A patch of exposed hydrophobic side chains, threaded with loops whose backbone groups need hydrogen-bond partners, poses a double problem: a binder has to cover the greasy surface without leaving buried polar groups unsatisfied. The site studied here, on the molybdate/tungstate import ATP-binding protein WtpC, was of this kind, and the binder was a 125-residue nanobody. All complexes were modeled, so structures and binding outcomes alike were predictions rather than measurements.

The target sequence: MFISVEGVSKTYELKDKSNSVALEKVDLSIEEGKFICLLGPSGCGKTTLLNMIAGFDKPSTGVIKINGGDVNQPSIDRIAIFQNFGLLPWRTVIKNVELGLESKGFDEKKRREIAEEYLELVGLSNYKKHHPNQLSGGMQQRIAIARALAVDPEILFMDEPFGALDAMTKMTMQDEIERIWQEKKKTIIFVTHDIEEAVFLADKIVVMTAGPGKVKKIIDVPLVRKRDRTSPDFLAIRDKVFTEL

The starting nanobody: EVQLVESGGGLVQPGGSLRLSCAASGFTFEDSYMSWVRQAPGKGLEWIGRIYPDGSTNYNPSLKSLVTISRDNSKNTLYLQMNSLRAEDTATYYCARIPGGGEYLDHVFLFMDYWGQGTTVTVSS

Predicted structure:
């Protein structure tokens, strides 16, 4: 199994010395190349689980394995795209995309060629000399995607990447992510609270409940891509997912 | 809105000391993992260290003897104390937020979700 979450729990000690149980006995298996959505209300442990799979945090009990190896720290093979994007504000767009390539031993010309390729993939070639604060949130999101893909990771993590976007822009970005995923076929773990987003994007939806965080149900989404948000099959799956929340 | 604003940079003589500050707003600072990073002119980014919500620290081994990172959660402020400064410590210093702790990270810069604009330190006689 590509990603294996085995009996994982997470407890935090609060300032008053009491404990907060964020996750309780989570088991989850993810196949390579699949688009997985973690879905649930605020405080259900979606981000906590994502951070542990990414290596930003360690489980209190249990183990997480990727390709049979234990996860102890973040890795360039597993890249997160953050809600705040994490772009370097003093760097140009092209220099932000190059960031991960600087450690890979490529010369400057090769790094620029790769970065330009990925800027073209996300449709921002004309903005390579701009700085992040000159660009919309959707454009900054696409730069973060280009930067992450440029290092050729095995896994992409996206934590509510479209949460701040208006409905029309959000739908456009959902189409863009699906197009990129179809082309690159990376394993994606996508955190959202939006049911229609999860049904539109995911191969599997992991429904989580709060207080403490648990996996309630795993729902397969066997819809053919490009999915029609108005089709009876889409609506039936959406309603099934809604019932589980 | 998340904001990180560094201050305290300037000109300092070799052997001197300097304390940098990073004022944070727009998030729950006391629950955050924070880091300092620097970039000398013509050089790449160099990770200095990380501080956990509980105040414990983890440092770049090459800089461990020169720096101390601390935080004041009541003031939402991160600090970098630097001592016995040398010309090679001339750099722009940035604070950054990271989503979690963990062990020392080889590619730490890709995992920081917000960065400040930096403050410049010049070590010169």
């Amino acid at each position: 199994m590509f990603i294996s979450v085995e009996g994982v729990s997470k407890t935090y000690e609060l300032k008053d010395k009491s404990n907060s149980v964020a996750l309780e006995k989570v088991d989850l298996s993810i196949e390579e190349g699949k688009f997985i959505c973690l879905l649930g209300p605020s405080g259900c442990g979606k981000t906590t689980l994502l951070n542990m799979i990414a290596g930003f945090d360690k489980p209190s009990t249990g183990v997480i394995k990727i390709n049979g190896g234990d996860v102890n720290q973040p890795s360039i093979d597993r890249i997160a795209i953050f809600q705040n994007f994490g772009l370097l504000p003093w760097r140009t767009v092209i220099k932000n995309v190059e960031l991960g390539l600087e450690s890979k031993g490529f010369d400057e010309k090769k790094r620029r060629e790769i970065a330009e390729e990925y800027l073209e993939l996300v449709g921002l070639s004309n903005y390579k000399k701009h700085h992040p604060n000159q660009l919309s949130g959707g454009m900054q999101q696409r730069i973060a995607i280009a930067r992450a893909l440029a290092v050729d990771p095995e896994i992409l993590f996206m934590d509510e990447p479209f949460g701040a976007l208006d409905a029309m822009t959000k739908m456009t970005m959902q189409d863009e992510i699906e197009r990129i995923w179809q082309e690159k076929k990376k394993t994606i773990i996508f955190v959202t609270h939006d049911i229609e987003e999860a049904v539109f994007l995911a191969d599997k939806i992991v429904v989580m409940t709060a207080g403490p965080g648990k996996v309630k149900k795993i729902i397969d989404v066997p819809l053919v891509r490009k999915r029609d948000r108005t089709s009876p099959d889409f609506l039936a799956i959406r309603d099934k997912v809604f019932t589980e929340l | 809105e998340v904001q990180l604003v560094e201050s305290g940079g300037g000109l300092v003589q070799p052997g001197g000391s300097l304390r940098l500050s990073c004022a944070a707003s727009g998030f729950t600072f006391e629950d955050s993992y924070m880091s300092w990073v620097r970039q000398a002119p013509g050089k790449g980014l160099e990770w200095i260290g990380r501080i956990y919500p509980d105040g414990s620290t983890n440092y770049n081994p090459s800089l461990k003897s020169l720096v101390t990172i601390s935080r004041d959660n009541s003031k939402n402020t991160l600090y970098l104390q630097m001592n016995s400064l040398r010309a090679e410590d001339t750099a722009t210093y940035y604070c950054a937020r990271i989503p979690g702790g963990g062990e020392y990270l080889d590619h730490v810069f890709l995992f920081m979700d917000y960065w400040g604009q930096g403050t410049t330190v010049t070590v010169s006689s």

Most initial contacts came from the binder's CDR3 loop. Its Pro99 and Phe111 lay against target Phe56 and nearby residues, while its His107, Phe109 and Leu110 met a helix running through target Leu99 and Ser103. The binder's framework covered target Leu88, Pro89 and Trp90. Each mutant was made from the best design so far, called the parent sequence.

Variant Asp113Tyr showed a predicted loss in affinity. The aspartate had rested on target Phe82 and made a backbone-to-backbone hydrogen bond with target Gly86, whereas the mutant could not be placed reliably. The ring may have been too bulky here.

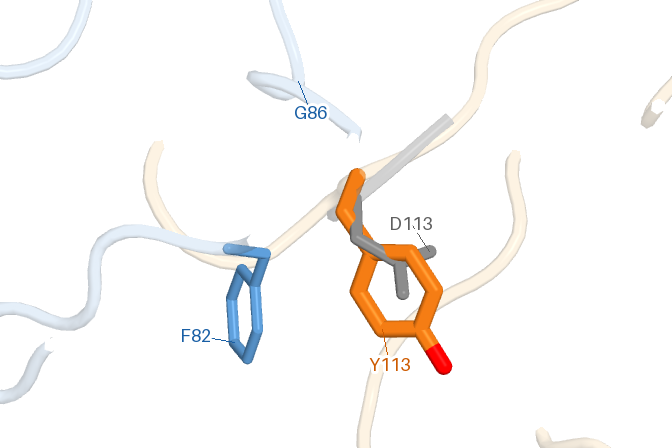
Asp113Tyr, with the old side chain in gray, the new one in orange and target Phe82 and Gly86 in blue. These views use one predicted model apiece and draw its polar contacts as dashes; the discussion ignores those that don't recur across predictions.

For Leu105Ile/Leu110Ser, the computed effect on binding was strongly unfavorable, and no dependable complex emerged. Binder Leu105 had only grazed the target, but Leu110 had nestled against target Ile76, Leu99, Gly100 and Arg147. Losing that hydrophobic cover was the likelier cause, although the substitutions were not separated.

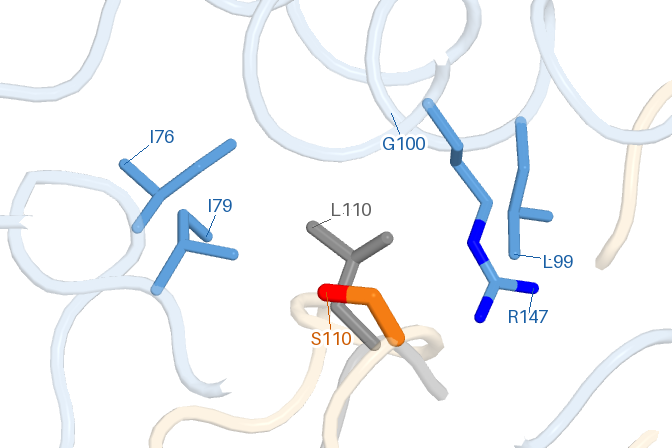
Leu110Ser beside target Ile76, Ile79, Leu99, Gly100 and Arg147.

Under Glu30Gln, predicted affinity held about steady. The neutral amide gave up a salt bridge and most of the packing with target Lys15. That ion pair apparently contributed little, as is common where water competes for both charges.

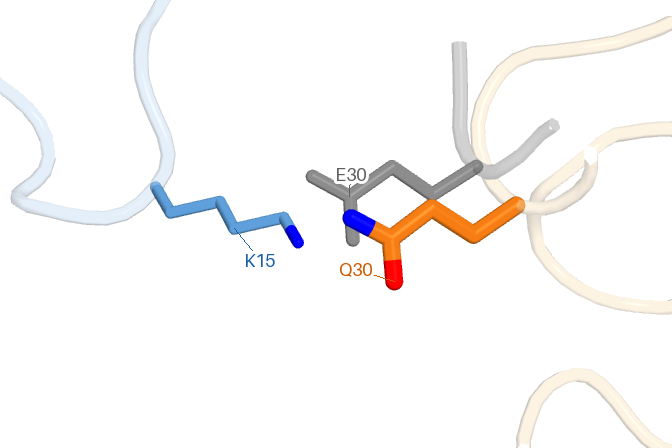
Glu30Gln beside target Lys15.

The Asp113Glu mutant was predicted to associate far more readily than the parent sequence, and replaced it. Glutamate kept the contact with target Phe82 and the backbone bond to target Gly86. Elsewhere, binder Trp115 gained a hydrogen bond to the Gly86 backbone, while binder Glu30 stopped packing against target Lys15. One extra methylene, with the charge unchanged, may have let this end of CDR3 settle better against the target loop.

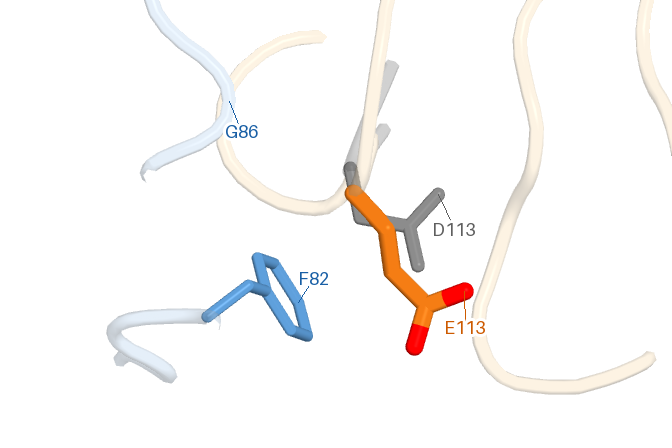
Asp113Glu with target Phe82 and Gly86.

With Glu30Ser, the binder was expected to bind about as strongly as the new parent sequence, which was kept. The salt bridge to target Lys15 disappeared and binder Tyr104 gained contact with target Pro74. Again the charge seemed dispensable.

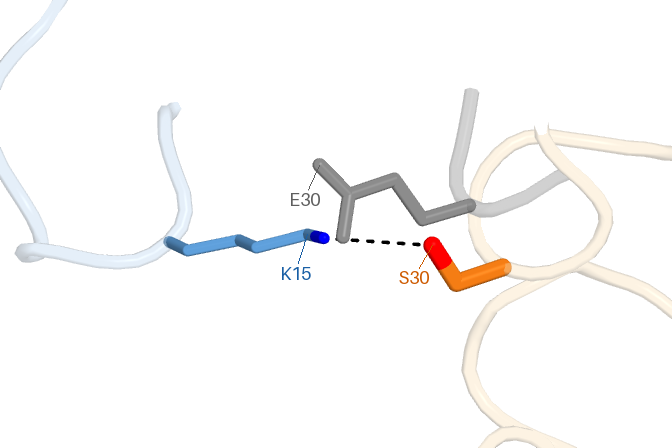
Glu30Ser near target Lys15.

Modeling suggested that, upon Met112Phe, the binder lost a great deal of affinity. Methionine had only brushed target Phe82 and Gly86, and phenylalanine brushed just the latter. Yet binder Trp115 lost its hydrogen bond and packing with Gly86, and binder His107 left target Ile76. New contacts from binder Tyr104 and Leu105 did not compensate. A residue can shape a loop while scarcely meeting the target, and the rigid ring probably displaced its neighbors.

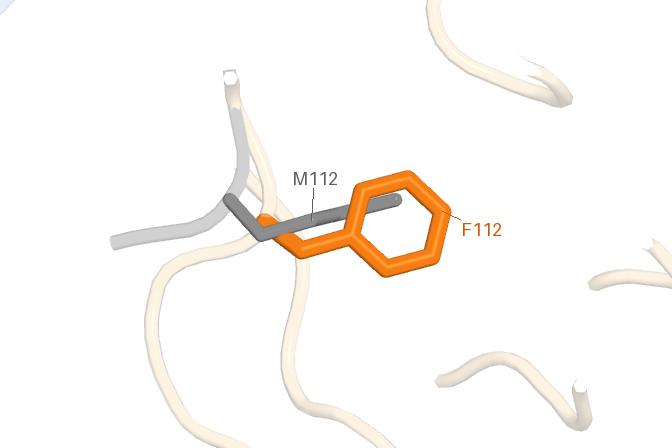
Close-up of Met112Phe in the binder.

Variant Phe109Val/Glu113Ile gave a large predicted loss in affinity, with no trustworthy binding geometry. Phenylalanine had covered target Leu99, and glutamate had engaged target Phe82 and Gly86. Both replacements were branched close to the backbone and could have distorted the loop, but the damage could not be assigned to either.

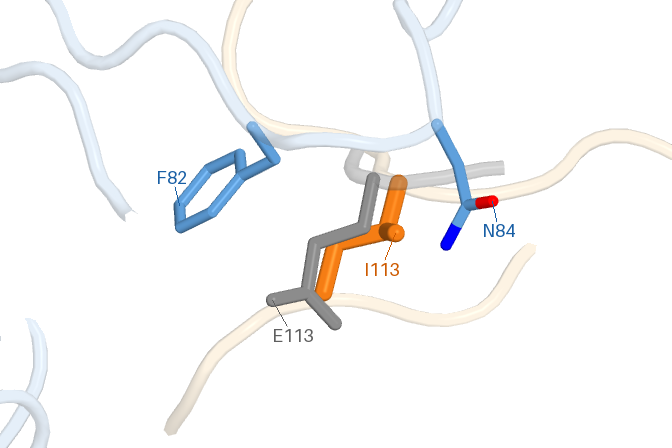
Glu113Ile with target Phe82 and Asn84.

The modeled effect of Gly102Pro/Glu113Ser was unfavorable for binding. Proline leaned on target Phe56 and Gln73, where glycine had made only glancing contacts, and serine preserved the interactions with target Phe82 and Gly86. However, binder Tyr114 left target Asn84, and binder Trp115 lost its hydrogen bond. Either the stiffer backbone or the shorter, uncharged side chain could have been responsible.

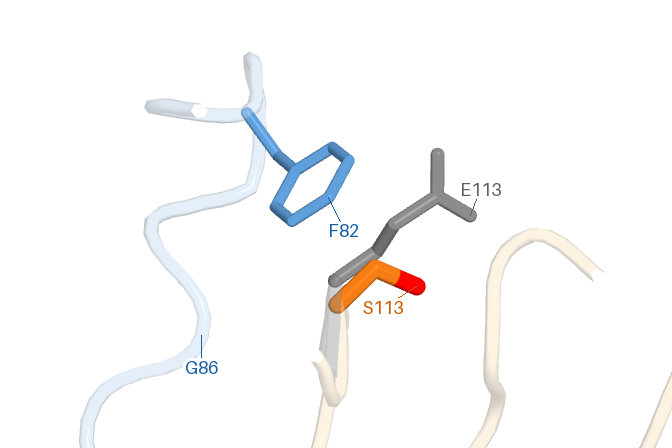
Glu113Ser with target Phe82 and Gly86.

Under Met112His, computed affinity went down. Histidine skimmed target Phe82 and Gly86 as methionine had, but binder His107 again lost contact with target Ile76. Both rings had thus fared worse than methionine, suggesting that its flexible, nonpolar chain helped to hold the loop in shape.

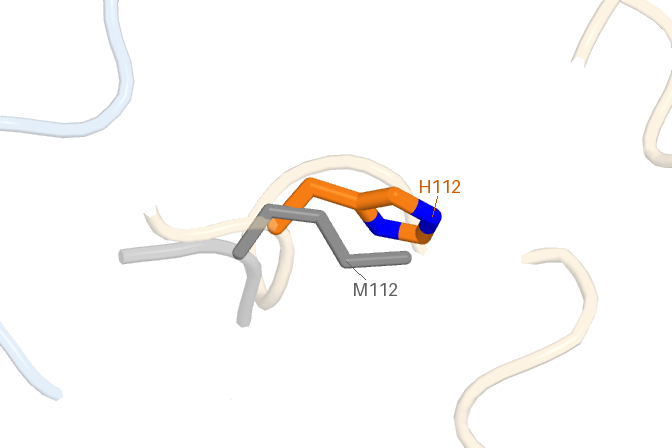
Close-up of Met112His in the binder.

The Gly102Met/Asp106Glu mutant was predicted to associate more readily, and both substitutions were carried forward. Methionine settled onto target Pro74, which glycine had hardly reached, while binder residue 106 remained at the fringe of target Ser103. The added nonpolar contact was a plausible explanation, though neither substitution was tested alone.

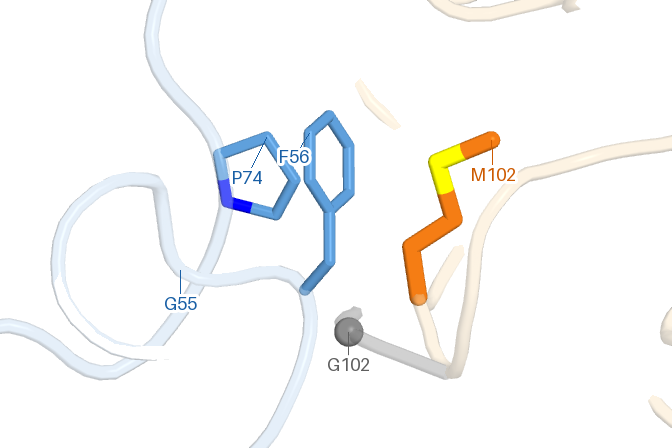
Gly102Met with target Gly55, Phe56 and Pro74.

Evaluated in this new background, Met112Phe was expected to bind far more weakly than the parent sequence. Its own marginal contacts were unchanged, but binder Trp115 again lost its hold on target Gly86, and binder Gly101 lost its backbone hydrogen bond with target Phe56. This strengthened the case for an indirect effect through loop shape.

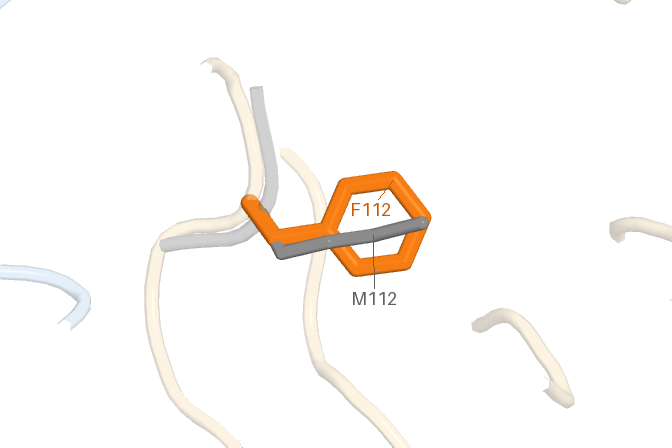
The binder's Met112Phe substitution at close range.

Modeling suggested that, upon Ser56Gly, the binder roughly retained its affinity, and the substitution was not kept. This CDR2 position made no persistent target contact with either residue. The backbone bond between binder Gly101 and target Phe56 vanished, apparently at little cost.

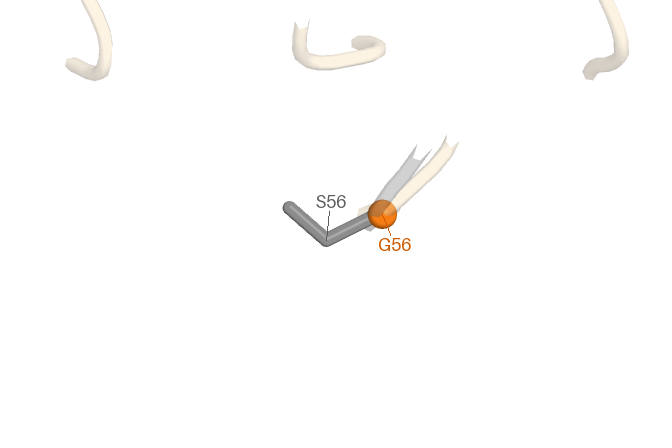
Close-up of Ser56Gly in the binder.

Variant Leu105Asn showed a predicted gain in affinity and became the parent sequence. Leucine had by then been lying against target Pro74, whereas asparagine scarcely reached it, so the contacts did not explain the gain. Perhaps a polar side chain better suited a partly exposed stretch of loop.

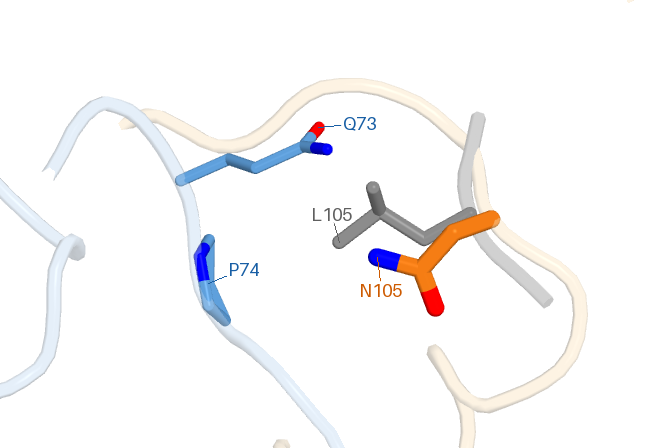
Leu105Asn near target Gln73 and Pro74.

Glu30Tyr was computed to be about neutral for binding and was set aside. Tyrosine traded the salt bridge for a faint contact with target Lys15. Amide, hydroxyl and aromatic side chains had now all been tolerated here.

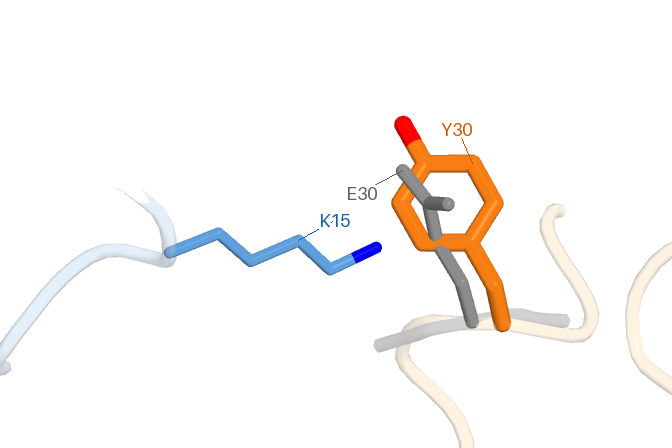
Glu30Tyr near target Lys15.

Under Tyr114Leu, predicted affinity stayed about level, and the parent sequence stood. Tyrosine had rested against target Asn84, while leucine only grazed target Asn84 and Gly86. The ring's contact with this polar residue seemed to be worth little.

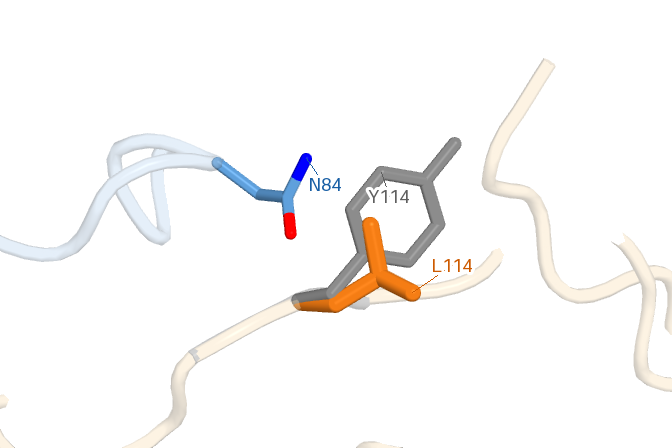
Tyr114Leu beside target Asn84.

The Gly101Pro mutant was predicted to associate about as readily as the parent sequence and was not adopted. Proline, which lacks a backbone amide hydrogen, gave up the bond to target Phe56 and kept only slight contact. A hydrogen bond from binder Arg97 to target Asn84 also went. Neither appeared essential, unless a stiffer loop offset their loss.

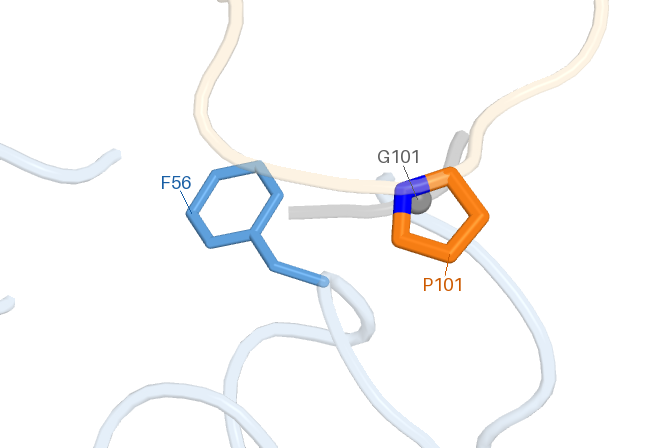
Gly101Pro beside target Phe56.

With Pro99Met, the binder was expected to bind far more weakly than the parent sequence. Methionine still lay against target Phe56 and Phe82, but the hydrogen bonds from binder Arg97 and Gly101 were lost, along with the packing of binder His107 on target Ser103. Since those bonds had been expendable before, the likelier cause was a wider disturbance from exchanging a compact, constraining ring for a long chain.

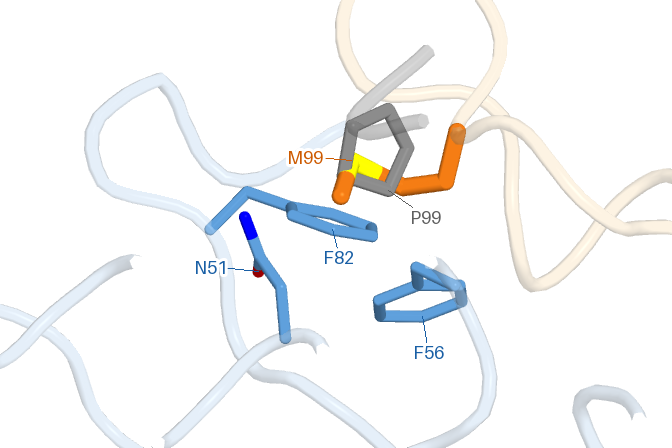
Pro99Met with target Asn51, Phe56 and Phe82.

The best design overall carried Gly102Met/Leu105Asn/Asp106Glu/Asp113Glu. It was predicted to bind far better than the starting nanobody, with a confidently modeled interface.

Its sequence: EVQLVESGGGLVQPGGSLRLSCAASGFTFEDSYMSWVRQAPGKGLEWIGRIYPDGSTNYNPSLKSLVTISRDNSKNTLYLQMNSLRAEDTATYYCARIPGGMEYNEHVFLFMEYWGQGTTVTVSS

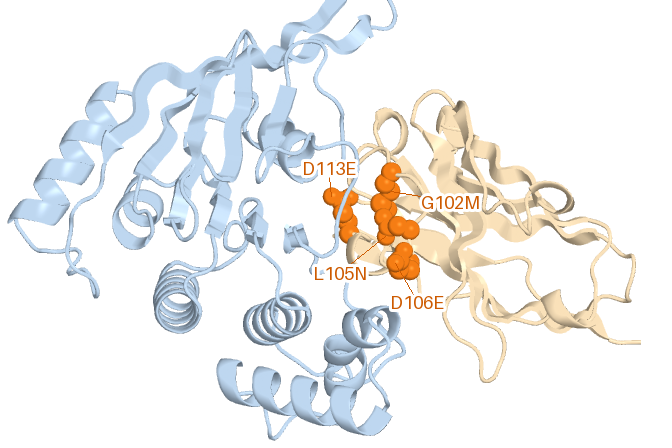
The whole final complex, with the target pale blue, the binder pale orange and the side chains that differ from the start as orange spheres.

The predictions favored a binder that laid a hydrophobic CDR3 across this site and held it in shape. Binder Pro99 and Phe111 covered the patch around target Phe56, and binder His107, Phe109 and Leu110 covered the region of target Ile76, Leu99 and Ser103, although only Pro99 among these was varied alone. Along the target loop from Phe82 to Trp90, the preferred arrangement was glutamate at binder position 113, with Trp115 packed nearby and hydrogen-bonded to target Gly86. The models also favored flexible methionine at binder position 112, polar asparagine at 105, and Met102 together with Glu106.

Binder positions 30, 56, 101 and 114 tolerated the substitutions tried without benefiting from them. The changes to avoid were rings at 112, tyrosine at 113 and methionine at 99 and, on the weaker evidence of double mutants, serine at 110, valine at 109 and isoleucine or serine at 113. Preserving the loop's overall fit appeared to matter more to predicted binding than keeping a peripheral salt bridge.